The starting design was a 65-residue minibinder with three helices, modelled against dihydrofolate reductase. It met the enzyme through its second helix, the loop leading into that helix, and its C-terminal end.

Target sequence: MLGGKRITLIAAMARNRAIGRDGGLPWHLPRELKHFKAITLGHAIVMGRRTWESIGRPLPGRQNIVVSRDRSFLAGGCDVADSLERAVSLARGAEVMIIGGGQLYAEALAHADRMVLTVVDCEPAADTWFPPWREQEWRETLLRTERADDSNPLDYRVIELTRRSGPDETSPVPGTADRPPA

Starting binder: LDAFREAASPDEAVEALRRFFERNRERFEGLPFGANLRAYVRFEYEAGRREQSFEALIREYLDLL

On helix 2, binder Ala35 lay against target Gly23, and binder Asn36 hydrogen-bonded to the backbone of target Leu25 and Ser54. The binder's Tyr40, Phe43 and Glu44 gathered around target His28, while its loop residues Leu31 and Pro32 rested on target Arg57 and Gly56. Binder residues 62 to 65 covered a patch of hydrophobic and basic side chains, including target Leu33, Lys37 and Arg57.

All structures and outcomes here came from computation, and none was measured in an experiment. Each trial was built on the best design so far, called the baseline.

## Trial 1: Ala35→Pro

Given Ala35→Pro, the binder was predicted to bind no differently. Alanine had touched target Gly23, whereas proline leaned on target Ser54. Proline is often tolerated near the start of a helix, and here it seemed to trade one small contact for another. The starting design remained the baseline.

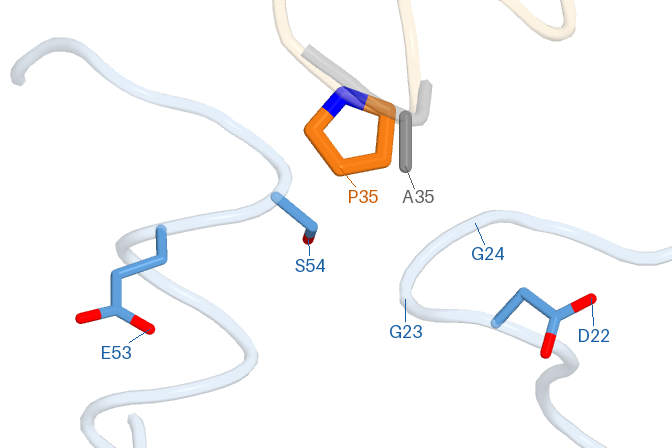
Binder Ala35→Pro near target Gly23 and Ser54, with the old side chain gray, the new one orange and target residues blue. In every panel, a dashed line is a polar contact in that particular model; only those that persist from model to model count as bonds in the text.

## Trial 2: Leu65→Thr

In the Leu65→Thr variant, modelled binding was stronger than in the baseline. The terminal leucine had packed against target Arg57 and Leu59. Threonine gave that up for a hydrogen bond to Arg57 and kept the backbone hydrogen bond to target Arg62.

Elsewhere, binder Ala35 and Asn36 gained main-chain hydrogen bonds with target Ser54, and the backbone of binder Leu62 bonded to target Arg57. A small polar residue may have suited the arginine and let the whole binder settle more closely. Thr65 was carried forward.

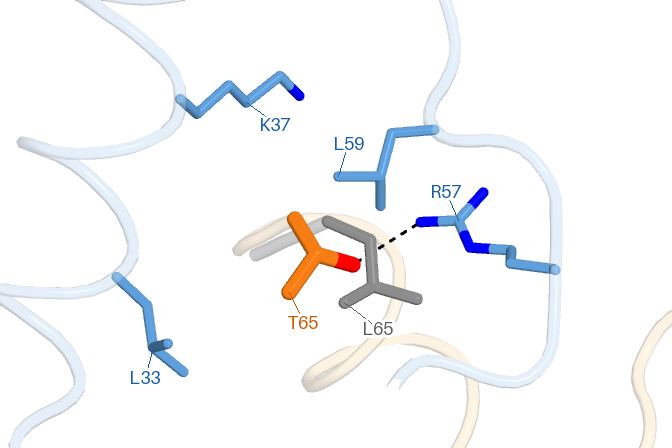
Binder Leu65→Thr beside target Leu33, Lys37, Arg57 and Leu59.

## Trial 3: Phe43→Leu and Leu62→Met

When Phe43→Leu and Leu62→Met were tried together, the prediction put them far behind the baseline. Binder Phe43 had spread across target Pro26, Trp27 and His28, and binder Leu62 had lain against target Arg57. The variant could not be placed reliably on the target, so its contacts were unknown. Either substitution could have disturbed the fit, and neither was kept.

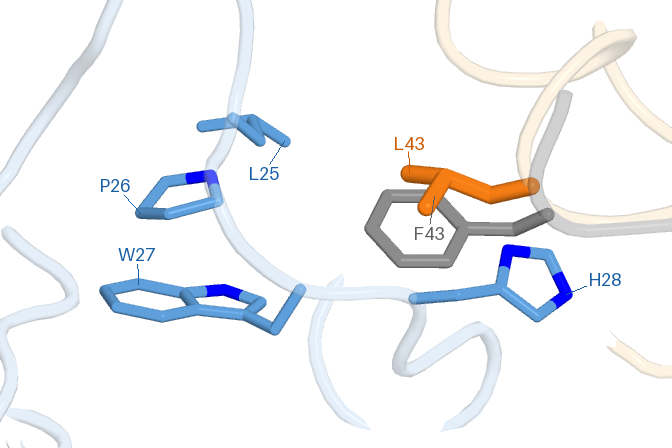
Binder Phe43→Leu with target Pro26, Trp27 and His28.

## Trial 4: Leu64→Asp

With Leu64→Asp, the binder was expected to bind far worse. This helix 3 leucine had nestled against target Pro30, Leu33 and Lys34, and no trustworthy bound arrangement emerged with aspartate. A nearby lysine can make an acid look attractive, but much of a lysine side chain is hydrocarbon. The likely problem was putting a short, charged group, which is costly to strip of water, on a greasy patch. Leu64 stayed.

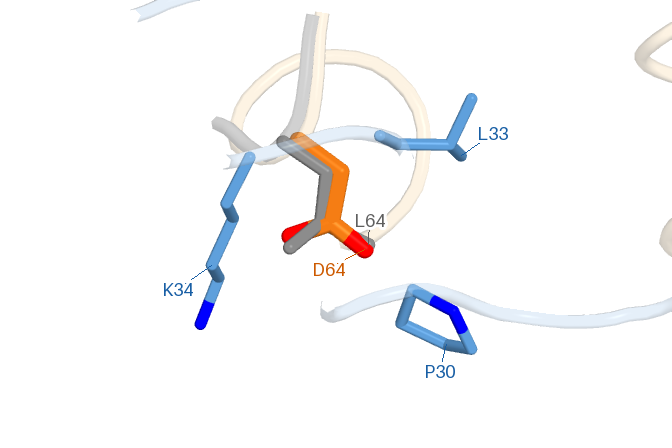
Binder Leu64→Asp among target Pro30, Leu33 and Lys34.

## Trial 5: Ala35→Pro

In the Ala35→Pro variant, now carrying Thr65, computed binding was weaker than in the baseline. Proline preserved the packing on target Gly23 and Ser54 but lost alanine's main-chain hydrogen bond with Ser54, consistent with its lack of an amide hydrogen. Next door, binder Asn36 lost its hydrogen bond to the backbone of target Leu25. The cost may therefore have come partly from unsettling that neighbour. Alanine was retained.

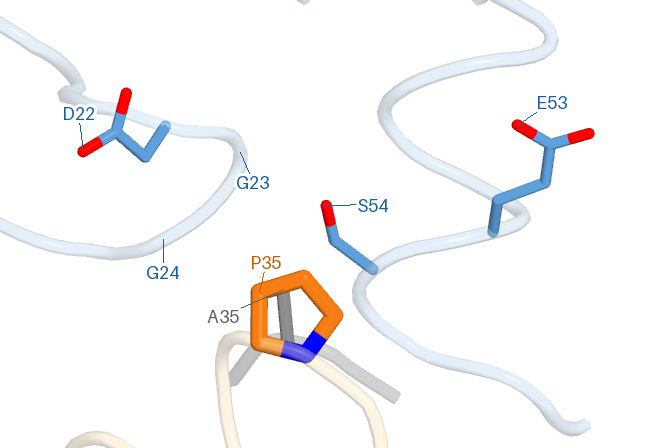
Binder Ala35→Pro alongside target Gly23, Gly24 and Ser54.

## Trial 6: Tyr40→His and Phe43→Trp

The pair Tyr40→His and Phe43→Trp came out far behind the baseline in predicted binding. Both original helix 2 rings had touched target His28, with Phe43 also reaching target Pro26 and Trp27. The modelled complex was too uncertain to read. Tryptophan may have been too bulky, or histidine a poor partner for His28, but the trial could not separate these possibilities. Both were dropped.

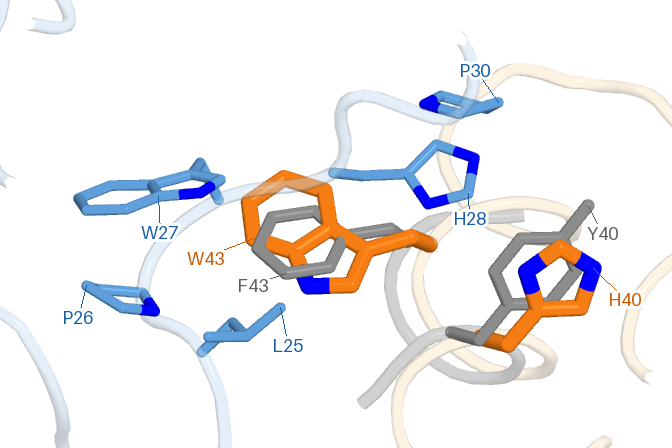
Binder Tyr40→His and Phe43→Trp near target Pro26, Trp27, His28 and Pro30.

## Trial 7: Asn36→Asp, Leu62→Ala and Leu64→Pro

Given Asn36→Asp, Leu62→Ala and Leu64→Pro, the binder was predicted to bind far worse, and it found no convincing position on the target. Each change had a plausible cost. Aspartate lacks the amide that probably donated Asn36's hydrogen bond to target Leu25, and alanine offers less surface to target Arg57. Proline could have distorted helix 3 where it met target Pro30, Leu33 and Lys34. No single culprit could be named, and the baseline stood.

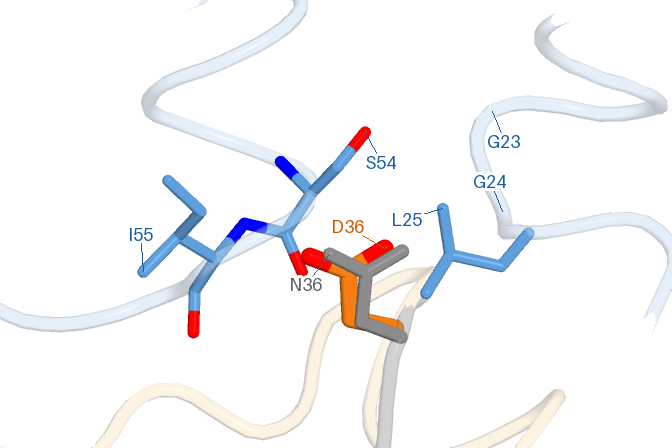
Binder Asn36→Asp, with the variant laid onto the earlier design's pose, near target Leu25, Ser54 and Ile55.

## Trial 8: Phe43→Thr

In the Phe43→Thr variant, predicted binding was weaker than in the baseline. Threonine still touched target His28 but no longer reached Pro26 or Trp27. Binder Glu44 also lost both its hydrogen bond and its packing with His28. A new hydrogen bond from binder Tyr61 to the backbone of target Ile55 apparently did not make up for the looser hold on this loop, so Phe43 remained.

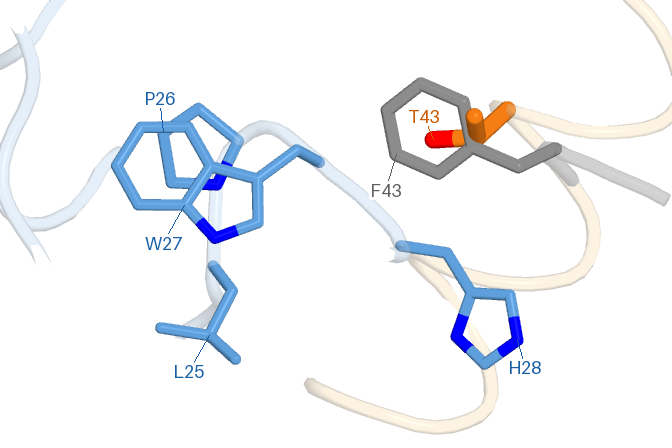
Binder Phe43→Thr facing target Leu25 through His28.

## Trial 9: Pro32→Thr

When Pro32→Thr was tried, it came out ahead of the baseline in the prediction. In the baseline, this loop proline had rested on target Arg57. Threonine instead hydrogen-bonded to the backbone of target Gly56 through both its main chain and its side chain. Replacing proline frees a backbone amide, and glycine is easy to approach, which probably helped.

Binder Tyr61 also gained a hydrogen bond to the backbone of target Ile55, while binder Ala35 lost its bond with target Ser54. Thr32 joined the baseline.

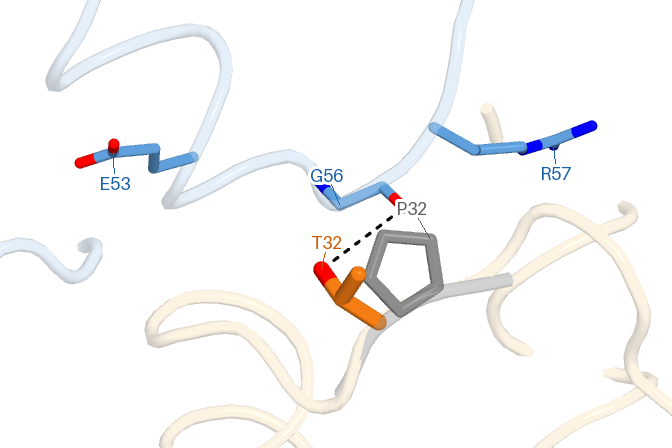
Binder Pro32→Thr next to target Glu53, Gly56 and Arg57.

## Trial 10: Thr32→Ala, Asn36→Met and Asp63→Glu

With Thr32→Ala, Asn36→Met and Asp63→Glu, the binder was expected to bind better. Ala32 packed against target Gly56 and kept the main-chain bond with it, so that bond did not need threonine's hydroxyl. Met36 gave up the hydrogen bond to target Leu25 but lay against target Ser54 and Ile55, with added backbone bonding to Ser54.

Glu63 made the same backbone bond to target Lys37 as aspartate had, and binder Ala35 recovered its bond with Ser54. Methionine's hydrophobic contact with isoleucine was a plausible contributor, though it was not isolated. All three substitutions were carried forward.

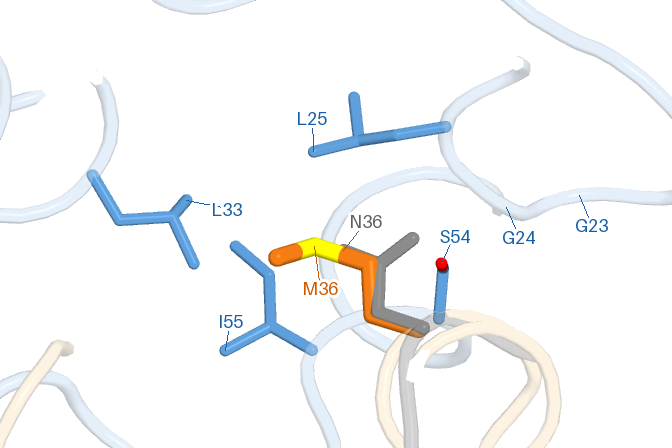
Binder Asn36→Met among target Leu25, Leu33, Ser54 and Ile55.

## Trial 11: Ala35→Pro

In the Ala35→Pro variant, this time beside Met36, modelled binding was about as strong as in the baseline. Proline again touched target Gly23 and Ser54 and again lost the main-chain bond with Ser54, so that loss alone could hardly explain trial 5. One reading was that proline became costly when it also broke Asn36's hydrogen bond to target Leu25, which methionine did not make. Ala35 stayed.

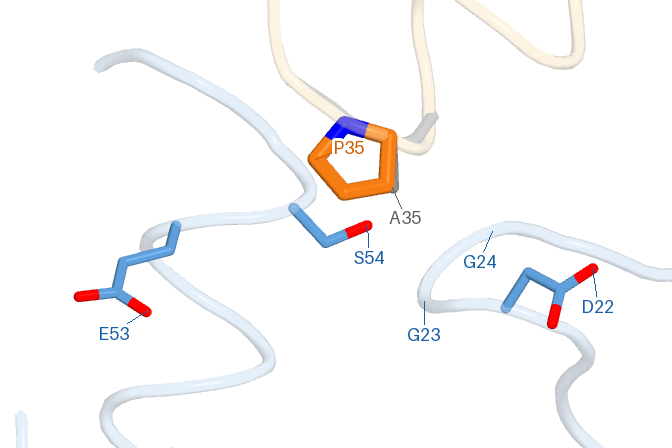
Binder Ala35→Pro with target Gly23, Glu53 and Ser54.

## Trial 12: Arg5→Thr

Arg5→Thr came out about level with the baseline in computed binding. Neither residue made a lasting target contact from this loop near the binder's N-terminus, which probably explained why removing the charge mattered so little. The substitution was not kept.

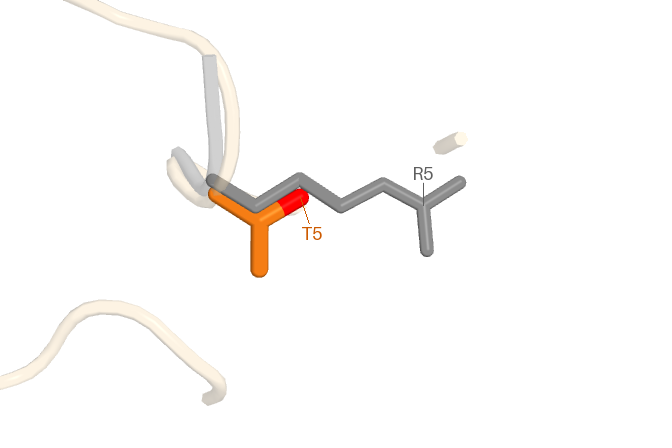
Binder Arg5→Thr, with no target residue close enough to be drawn.

## Trial 13: Leu17→Ala and Tyr40→Ala

Given Leu17→Ala and Tyr40→Ala, the binder was predicted to bind better. Position 17, in helix 1, had no consistent target contact before or after, and Ala40 still touched target His28 as tyrosine had. Binder Ala35 lost its contact with target Gly23, binder Met36 lost its added backbone bond to target Ser54, and binder Glu44 lost its hydrogen bond to His28.

These contacts did not explain the gain. Smaller side chains might have eased crowding at His28 or within the binder, but neither substitution was tried alone. Both entered the baseline.

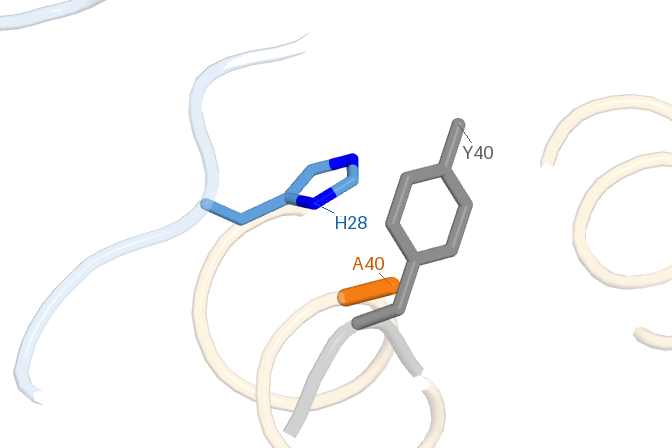
Binder Tyr40→Ala beside target His28.

## Trial 14: Phe43→Ser

In the Phe43→Ser variant, predicted binding roughly matched the baseline. Serine touched target His28 but not Pro26 or Trp27, and binder Glu44 lost its packing on His28. Threonine had shed similar contacts in trial 8 and fared worse, but it had also cost Glu44 its hydrogen bond, which by now was already gone. The ring's value therefore seemed to depend on its surroundings. Phe43 was retained.

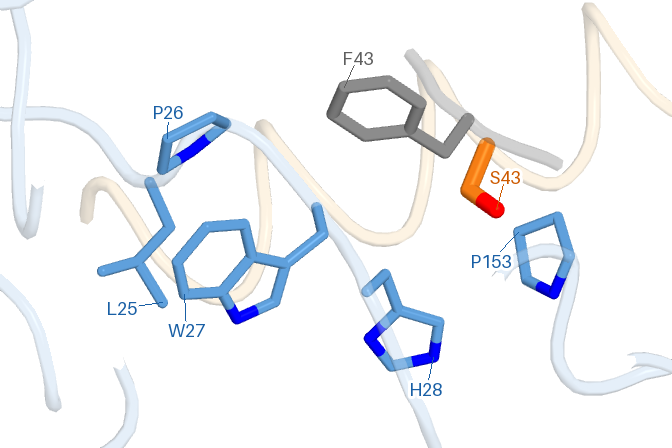
Binder Phe43→Ser near target Pro26, Trp27, His28 and Pro153.

## Trial 15: Met36→Asn, Ala39→Ser and Arg49→Gln

Tried together, Met36→Asn, Ala39→Ser and Arg49→Gln were predicted to finish about level with the baseline. Asn36 lost methionine's contact with target Ile55 but hydrogen-bonded to the backbone of target Leu25. So did Ser39, where alanine had only grazed the target. Gln49 lost arginine's faint contact with target Asp150 and Ser151.

Binder Glu44 regained its hydrogen bond to target His28, binder Ala35 exchanged its bond with target Ser54 for contact with Gly23, and binder Leu64 slipped off target Lys34. Gains and losses appeared to cancel, and the baseline was unchanged.

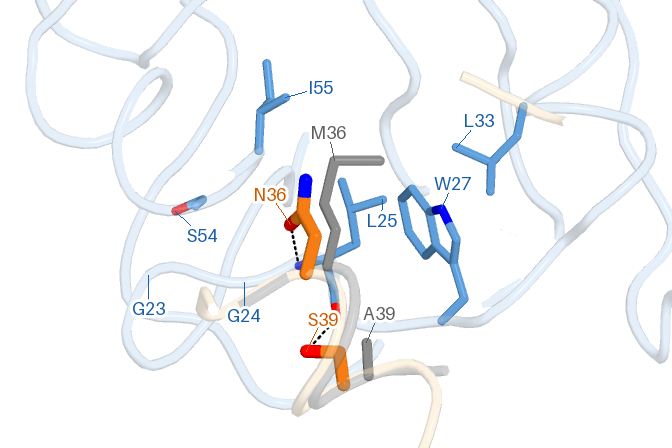
Binder Met36→Asn and Ala39→Ser with target Leu25, Trp27, Ser54 and Ile55.

## Trial 16: Arg27→Lys

With Arg27→Lys, the binder was expected to bind much as before. This helix 1 position held no stable contact with the target in either form, and the positive charge was conserved, so the interface had little reason to respond. Arg27 stayed.

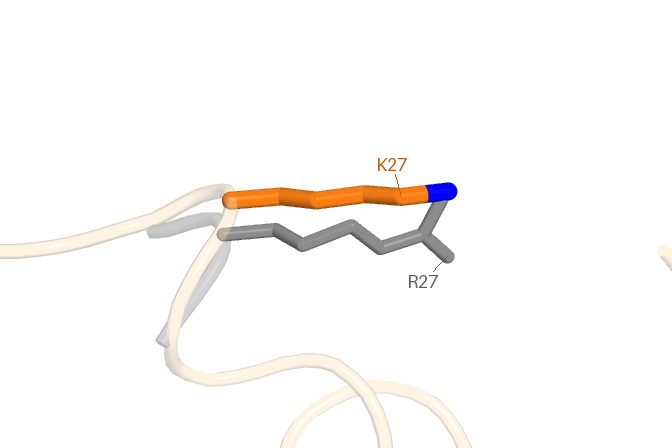
Binder Arg27→Lys, with no target residue near enough to show.

## What this target wanted

The best design overall came from trial 13. It carried Leu17→Ala, Pro32→Ala, Asn36→Met, Tyr40→Ala, Asp63→Glu and Leu65→Thr. Its predicted binding was far better than that of the starting design, and its interface was modelled with confidence.

Final binder: LDAFREAASPDEAVEAARRFFERNRERFEGLAFGAMLRAAVRFEYEAGRREQSFEALIREYLELT

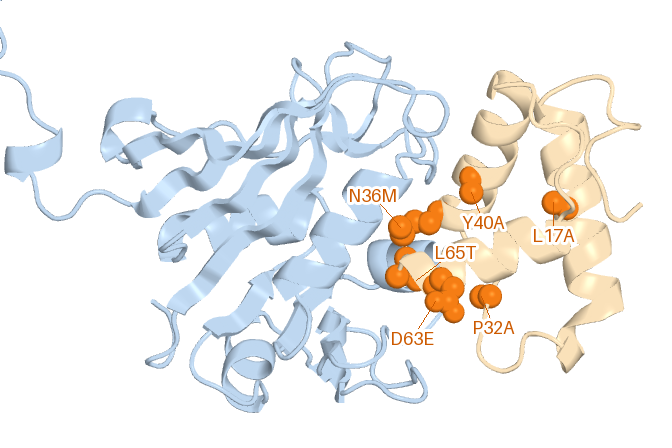
The final complex, with the target pale blue, the binder pale orange and side chains that differ from the start as orange spheres.

The predictions favored close backbone contact along target Ser54 to Arg57. That meant a small residue with a free amide at binder position 32, alanine at 35, and methionine at 36 against target Leu25, Ser54 and Ile55. Asparagine at 36 did about as well in a combination that included Ser39. Binder Leu31, Tyr61 and Leu62 also held this stretch.

At the binder's C-terminus, they favored hydrophobic Leu64 on target Pro30, Leu33 and Lys34, and small, polar Thr65 at target Arg57. Target Lys37 and Arg62 were held through the binder's backbone. Around target His28, binder Ala40, Phe43 and Glu44 supplied the packing, and serine was tolerated at 43 in that setting.

The predictions argued against aspartate at binder position 64, and against proline at 35 or threonine at 43 where a neighbour's hydrogen bond was lost as well. The combinations containing Leu43, Trp43 or Pro64 were also strongly disfavored, although those residues were never judged alone.